# Side-chain swaps in a minibinder against an Arabidopsis Gnk2-homologous domain

The target was the Gnk2-homologous domain of putative cysteine-rich repeat secretory protein 5 from Arabidopsis thaliana.

Target sequence: DVPSTARFSTGNSLDSPQFFSQTLLEKLDALILRASLSSSLPVPYFVDDQQHVTQLEGSYDLHAMVQCSPDLDPRNCTVCLRLAVQRLSGCCSHAQFARIFYTKCLITYEISAL

Starting binder: SKNKEKAEELKKLLEEAKKIEEPSYESVKKIAEKLADILRKYGKKVDMEIDYKYDLEFAKFLGSVIKQLIEDEIKKAEAKL

Modelled complex:
């Protein structure tokens, strides 16, 4: 059984998908880890971050966010977010904006070119 | 200006979305498709996939997320005026 899910992405494809995909995936992995460690905070499982990325081919801002429902335990939050990352890799890794979500978790990112 | 026209179309769509009293897969998907159409009209590539299985809570959640996306696009269009 596949749980209900949705994804939405917009924007132009980026010219350097290897650099974009690697940077984004590394950021999302870090945010997932931070989220899993936040289960006892007043707003659990919500982490966002903005990073200015400078590369030889140009600069951009990467804003990423992950979130789980507070009723999940840390392991199930991690599993849900990693499923969302897998769906991102299949469709939308070149898009400037994407949101991937399930009933209990979501990932959003946005790239702002400079 | 095209940004003003885009914002006006998006505001009309937002009002349509707010009038949905009982979100369902079909009603929420229709709003999402109209959002995609407006964004494509104004030059964005848009990909969308909704895989829904009889889950009223998911339909309600998706509806709220789509309304947030419309609001965000309105803000972006108005910021460029």
């Amino acid at each position: 059984d596949v749980p209900s899910t949705a994804r939405f992405s917009t924007g132009n494809s980026l010219d350097s998908p290897q650099f974009f995909s690697q940077t984004l995936l590394e950021k999302l992995d870090a945010l997932i880890l931070r989220a899993s460690l936040s289960s006892s905070l007043p707003v659990p499982y919500f982490v966002d971050d903005q990073q200015h990325v400078t590369q030889l081919e140009g600069s951009y801002d990467l804003h990423a966010m992950v979130q789980c429902s507070p009723d999940l335990d840390p392991r199930n939050c991690t599993v849900c977010l990693r499923l969302a990352v897998q769906r991102l890799s299949g469709c939308c890794s070149h898009a400037q904006f994407a949101r991937i979500f399930y009933t209990k978790c979501l990932i959003t990112y946005e790239i702002s070119a400079l | 200006s095209k940004n003003k026209e885009k914002a006006e179309e998006l505001k009309k769509l937002l009002e349509e979305a707010k009038k949905i009293e009982e979100p369902s897969y079909e009603s929420v998907k229709k709003i999402a498709e109209k959002l995609a159409d407006i964004l494509r009209k104004y030059g964005k590539k848009v990909d969308m996939e909704i895989d829904y299985k009889y889950d009223l809570e998911f339909a309600k959640f998706l509806g709220s997320v789509i309304k947030q996306l419309i609001e965000d696009e309105i803000k972006k269009a108005e910021a460029k005026l």

All structures and binding changes described here were computational predictions, not experimental observations.

## Round 1

Binder Phe58, in helix 3, was swapped to Ala. The starting design, the first baseline, could not be placed reliably on the target, so the ring had no known partners. The variant was predicted to bind more weakly and was dropped. Its placement was also uncertain, leaving the loss unexplained.

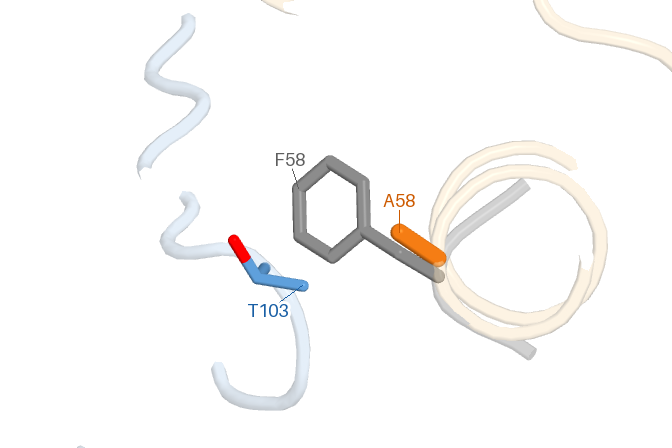
Phe58 to Ala near target Thr103, with the old side chain gray, the new one orange and target residues blue. Here and below, any dashes link polar atoms that lie close in one sampled model; some don't hold up in repeat predictions, and the text doesn't count them.

## Round 2

Lys76 to Ser shortened another helix 3 residue whose partners were unknown. Predicted binding was essentially unchanged, and the baseline stayed. No dependable binding mode emerged.

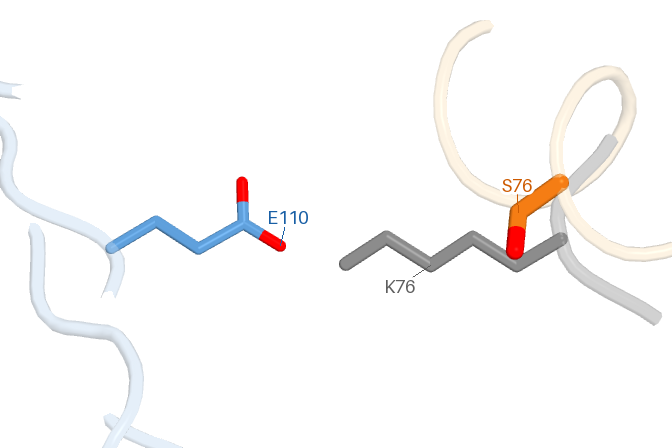
Lys76 to Ser, with target Glu110.

## Round 3

Met48 to Glu and Asp51 to Thr both altered the binder's strand, where no contacts could yet be assigned. The pair gave a predicted loss and was discarded. With the docking still unresolved, neither swap could be singled out.

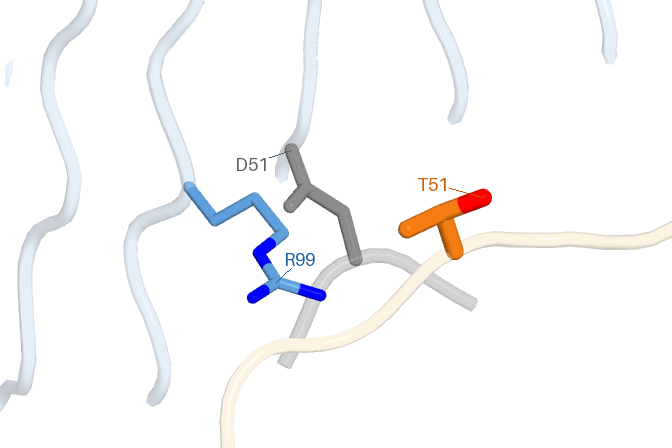
Asp51 to Thr in superposed binders, with target Arg99.

## Round 4

Ile50 to Phe, in the strand, came with Phe58 to Tyr, both at sites without established contacts. Weaker binding was predicted, so neither was kept. Both added bulk, but there was no trustworthy complex to show whether that mattered.

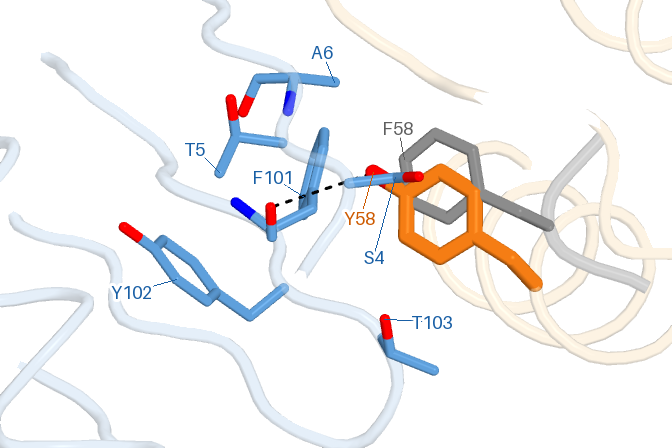
Phe58 to Tyr, with target Ser4 to Ala6 and Phe101 to Thr103.

## Round 5

Lys44 to Arg, in the loop before the strand, accompanied Glu49 to Phe, within it. Neither old residue had known partners. The result was a predicted loss, again without a credible structure to explain it, and the baseline held.

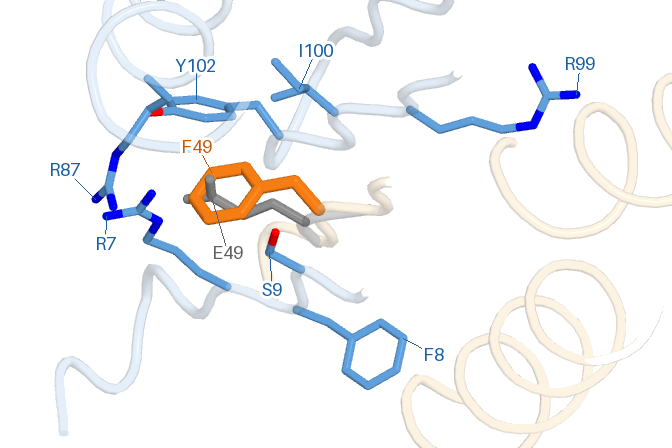
Glu49 to Phe in superposed binders, with target residues including Arg7, Arg87 and Arg99.

## Round 6

Leu39 to Ile, in helix 2, was paired with Phe58 to Asp, while contacts remained undefined. This variant was predicted to bind more weakly and was set aside. Its docking was unclear, though every design that had replaced Phe58 had now fared worse.

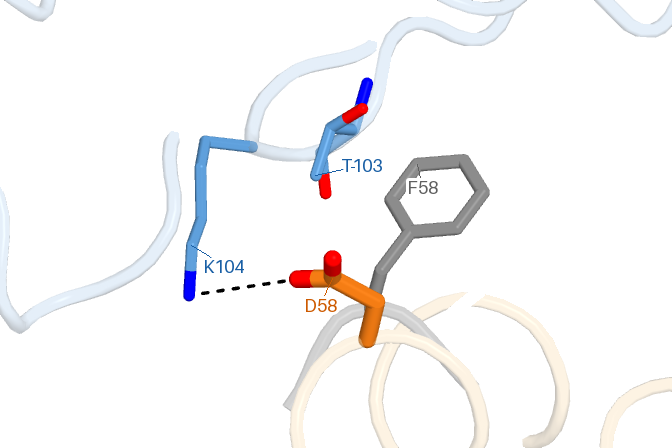
Phe58 to Asp in superposed binders, with target Thr103 and Lys104.

## Round 7

Lys44 to Gln, in the loop, was combined with Leu69 to Ile, in helix 3, neither site having known partners. The predicted gain was large, and the pair entered the baseline.

The binder now had a well-defined position. Gln44 hydrogen-bonded to target Thr10, and Ile69 rested against target Phe8. A neutral amide may have suited the polar threonine, and a branched hydrocarbon the aromatic ring, but their contributions could not be separated.

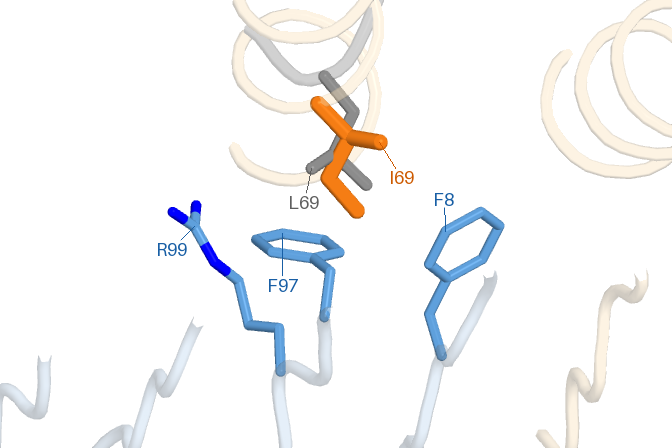
Leu69 to Ile, with target Phe8, Phe97 and Arg99.

## Round 8

Lys53 to Thr, in the loop after the strand, came with Val65 to Gln, in helix 3. Lys53 had lain against target Val2 and Pro3, its backbone hydrogen-bonding to target Ser4. Val65 had touched target Arg99 and Phe101. Tighter binding was predicted, and both swaps were carried forward.

Thr53 kept the Val2 contact and backbone bond, adding hydrogen bonds to the target's Ser4 side chain and Val2 and Ser4 backbone. Gln65 hydrogen-bonded to target Arg99 while staying against Phe101, and binder Phe61 reached target Leu106. Either set of new polar contacts could have helped.

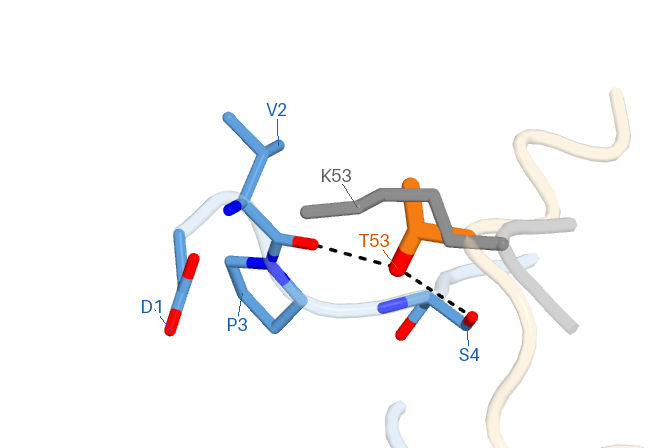
Lys53 to Thr, with target Asp1 to Ser4.

## Round 9

Asp55 to Gln changed a loop residue that had hydrogen-bonded to target Thr103. Alongside it, Phe58 to Gly removed a ring nestled among target Ser4 to Ala6 and Phe101 to Thr103. The pair was predicted to bind far more weakly and was rejected.

The binder could no longer be placed reliably. Glycine probably left a cavity and loosened the helix, consistent with round 1, although Gln55 may have contributed.

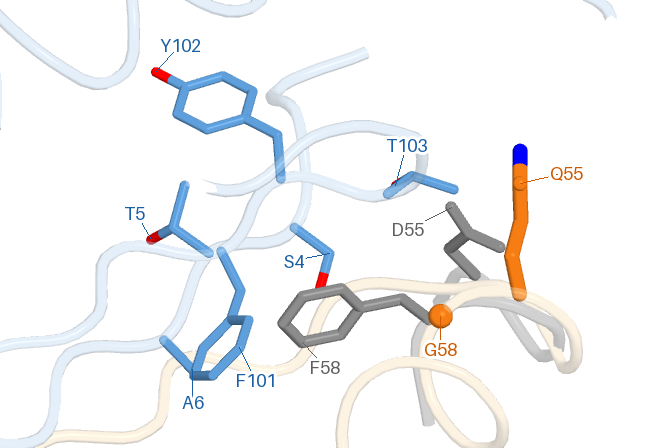
Phe58 to Gly and Asp55 to Gln, with target Ser4 to Ala6 and Phe101 to Thr103.

## Round 10

Val46 to Ile and Glu49 to Lys both fell in the strand. Val46 had touched target Phe8, while Glu49 had paired backbones with target Arg7 and formed salt bridges to target Arg7 and Arg87. A large predicted loss left the baseline in place.

Ile46 reached target Thr10 as well as Phe8, and binder Phe61 lost contact with target Thr103. Lys49 kept the backbone pairing but no salt bridges. A positive charge beside the arginines was the likelier problem, though it was not tested alone.

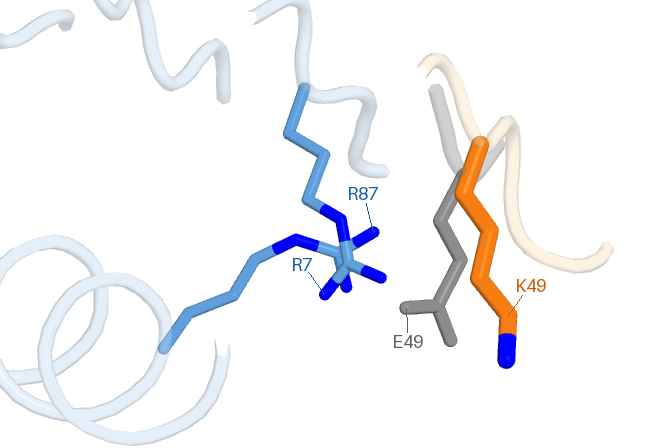
Glu49 to Lys, with target Arg7 and Arg87.

## Round 11

Asp51 to Ile changed a strand residue that had leaned on target Thr5, paired backbones with it and formed a salt bridge to target Arg87. The variant was predicted to bind more tightly and became the baseline.

Ile51 kept the Thr5 contacts but gave up the salt bridge, and binder Phe61 lost target Leu106. The contacts did not explain the gain. Isoleucine favors strands and may have steadied the pairing. Threonine does too, but in round 3 it had been tested only alongside Met48 to Glu.

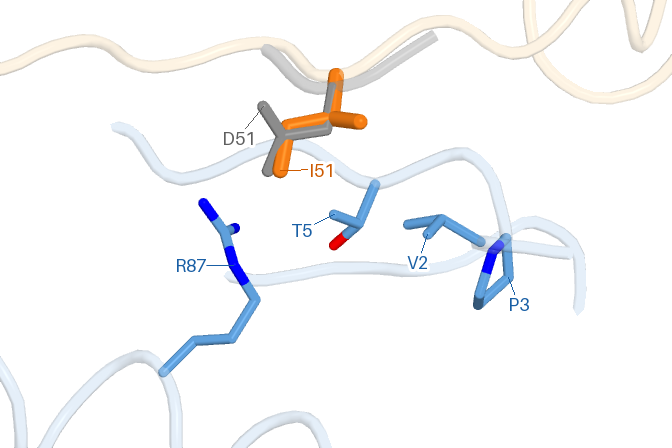
Asp51 to Ile, with target Val2, Pro3, Thr5 and Arg87.

## Round 12

Glu49 to Leu was tried with Ile51 to Lys. Glu49 had bridged target Arg7 and Arg87, and Ile51 had sat against target Thr5. Binding was predicted to be much weaker, and both were discarded.

Backbone pairing survived, but Leu49 made no salt bridges, and Lys51 touched target Val2 instead of resting on Thr5. Binder Thr53 lost some contacts, and binder Glu57 lost its salt bridge to target Lys104. As in round 10, a more positive strand probably suited the arginines poorly.

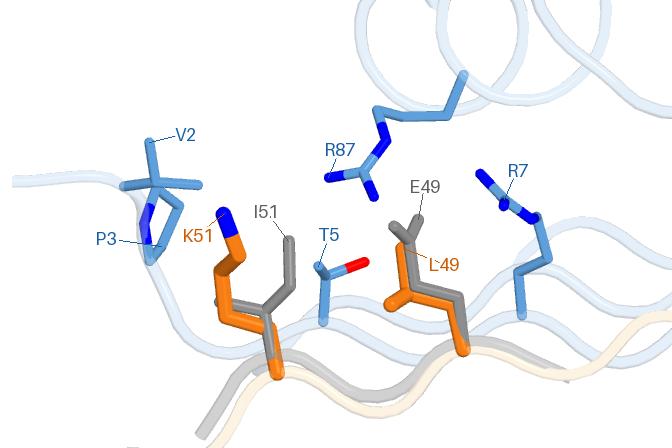
Glu49 to Leu and Ile51 to Lys, with target residues including Thr5, Arg7 and Arg87.

## Round 13

Glu57 to Trp and Lys76 to Tyr put aromatics on helix 3. Glu57 had touched target Thr103 and formed a salt bridge with target Lys104, while Lys76 had formed one with target Glu110. The predicted loss was large, so the baseline stood.

No dependable binding mode remained. Lost charge pairing or added bulk could have been responsible, and neither swap was isolated.

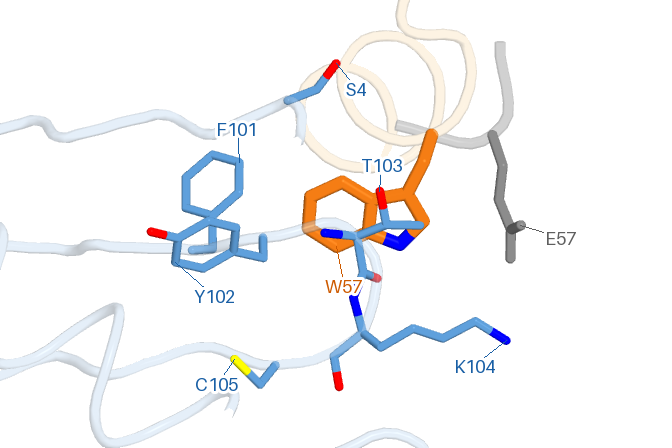
Glu57 to Trp in superposed binders, with target Ser4 and Phe101 to Cys105.

## Round 14

Thr53 to Lys restored the original loop residue. The threonine had touched target Val2 and hydrogen-bonded to both Val2 and Ser4. The reversal was predicted to bind far more weakly, and Thr53 stayed.

Lys53 retained only its backbone bond to target Ser4. This lone swap suggested that a short hydroxyl side chain mattered here, probably by reaching nearby groups that a long lysine could not.

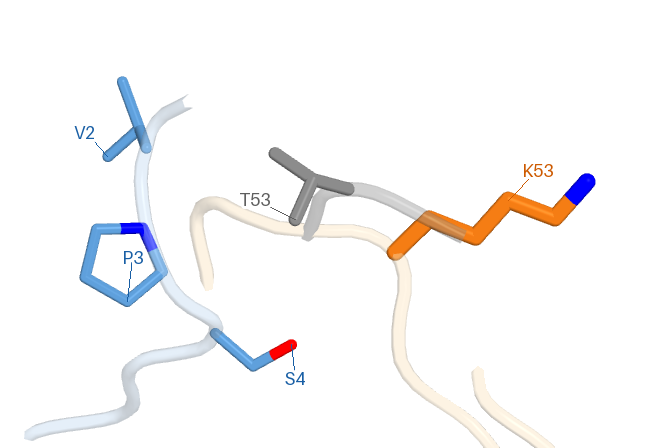
Thr53 to Lys, with target Val2, Pro3 and Ser4.

## Round 15

Tyr52 to Arg replaced a loop residue that had only grazed target Ser4. It brought a predicted loss and was not kept.

Arg52 found no lasting partner. Binder Ile50 and Leu62 gained contact with target Ala6, but Thr53 lost its hold on target Val2 and its own backbone bond to Ser4. The tyrosine may have helped position the loop.

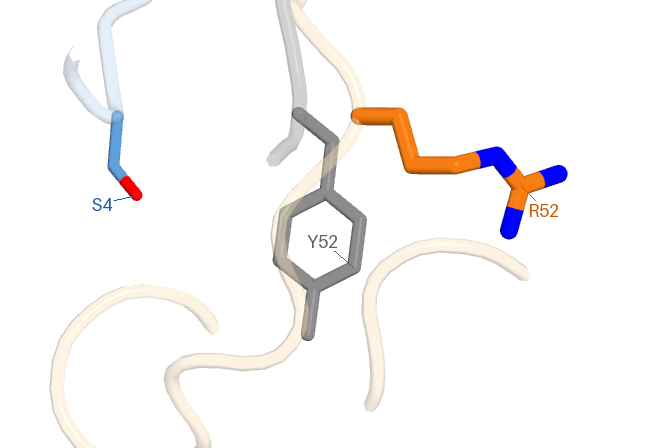
Tyr52 to Arg, with target Ser4.

## Round 16

Phe61 to His altered a helix 3 ring lying against target Phe101, Tyr102 and Thr103. Predicted binding stayed about level, and the baseline was retained.

His61 still touched target Phe101 and hydrogen-bonded to the backbone of Tyr102 and Thr103, while binder Glu57 lost target Thr103 and Lys104. The gains and losses may have cancelled.

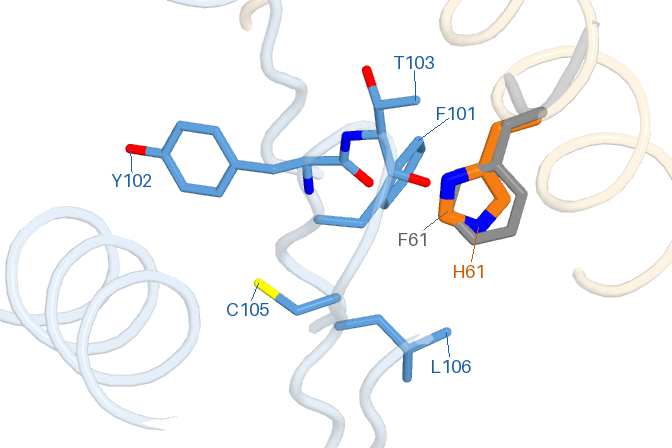
Phe61 to His, with target Phe101 to Thr103, Cys105 and Leu106.

## Round 17

Phe61 to Tyr added a hydroxyl to the same ring against target Phe101 to Thr103. No appreciable change in binding was predicted, so Phe61 stayed. Tyr61 touched the same residues, and its hydroxyl apparently added little.

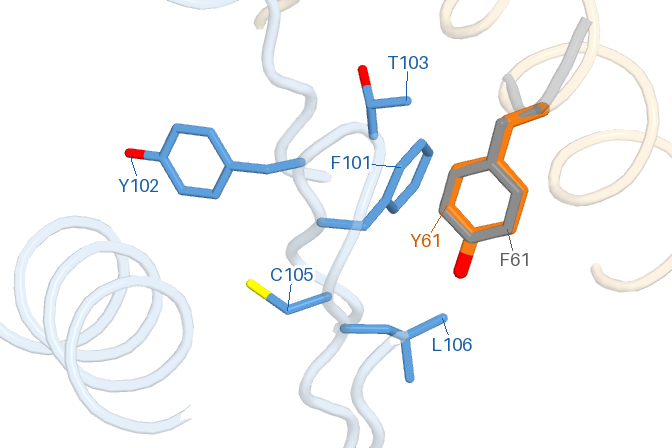
Phe61 to Tyr, with target Phe101 to Thr103, Cys105 and Leu106.

## What the target wanted

The best design came from round 11 and carried Lys44 to Gln, Asp51 to Ile, Lys53 to Thr, Val65 to Gln and Leu69 to Ile. It had a well-defined modelled interface and was predicted to bind far more tightly than the start.

Final binder: SKNKEKAEELKKLLEEAKKIEEPSYESVKKIAEKLADILRKYGQKVDMEIIYTYDLEFAKFLGSQIKQIIEDEIKKAEAKL

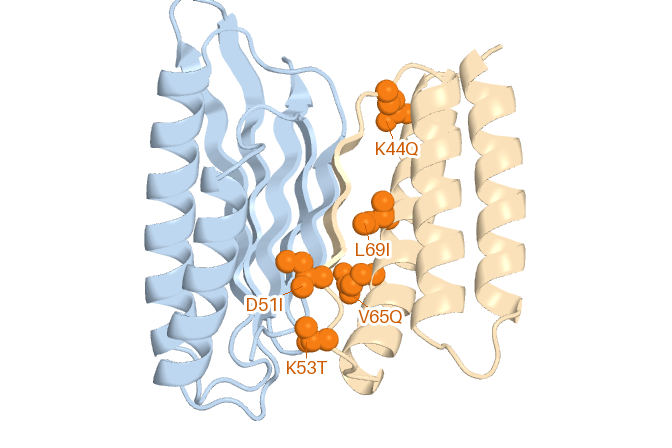
The final complex, with the target pale blue, the binder pale orange and changed side chains as orange spheres.

The predictions favored a binder strand paired along target Thr5 to Gly11, with Ile51 against target Thr5 and acidic Glu49 facing target Arg7 and Arg87. At its ends, binder Thr53 offered a small hydroxyl to target Val2 and Ser4, and Gln44 an amide to target Thr10. Binder Leu35, Val46, Met48 and Ile69 gave target Phe8 a hydrophobic cover.

On helix 3, the predictions favored Phe58 between the target's Ser4 to Ala6 and Phe101 to Thr103 stretches, while binder position 61 accepted Phe, Tyr or His. Binder Gln65, Gln68 and Asp72 supplied polar partners for target Arg99, and Glu57 and Lys76 complemented target Lys104 and Glu110, though the value of each was not established.

The predictions disfavored shrinking binder Phe58 or putting long positive side chains at 52 or 53. On the evidence of paired swaps only, they also argued against removing Glu49's charge, placing lysine at 51, or putting bulky aromatics at 57 and 76 together.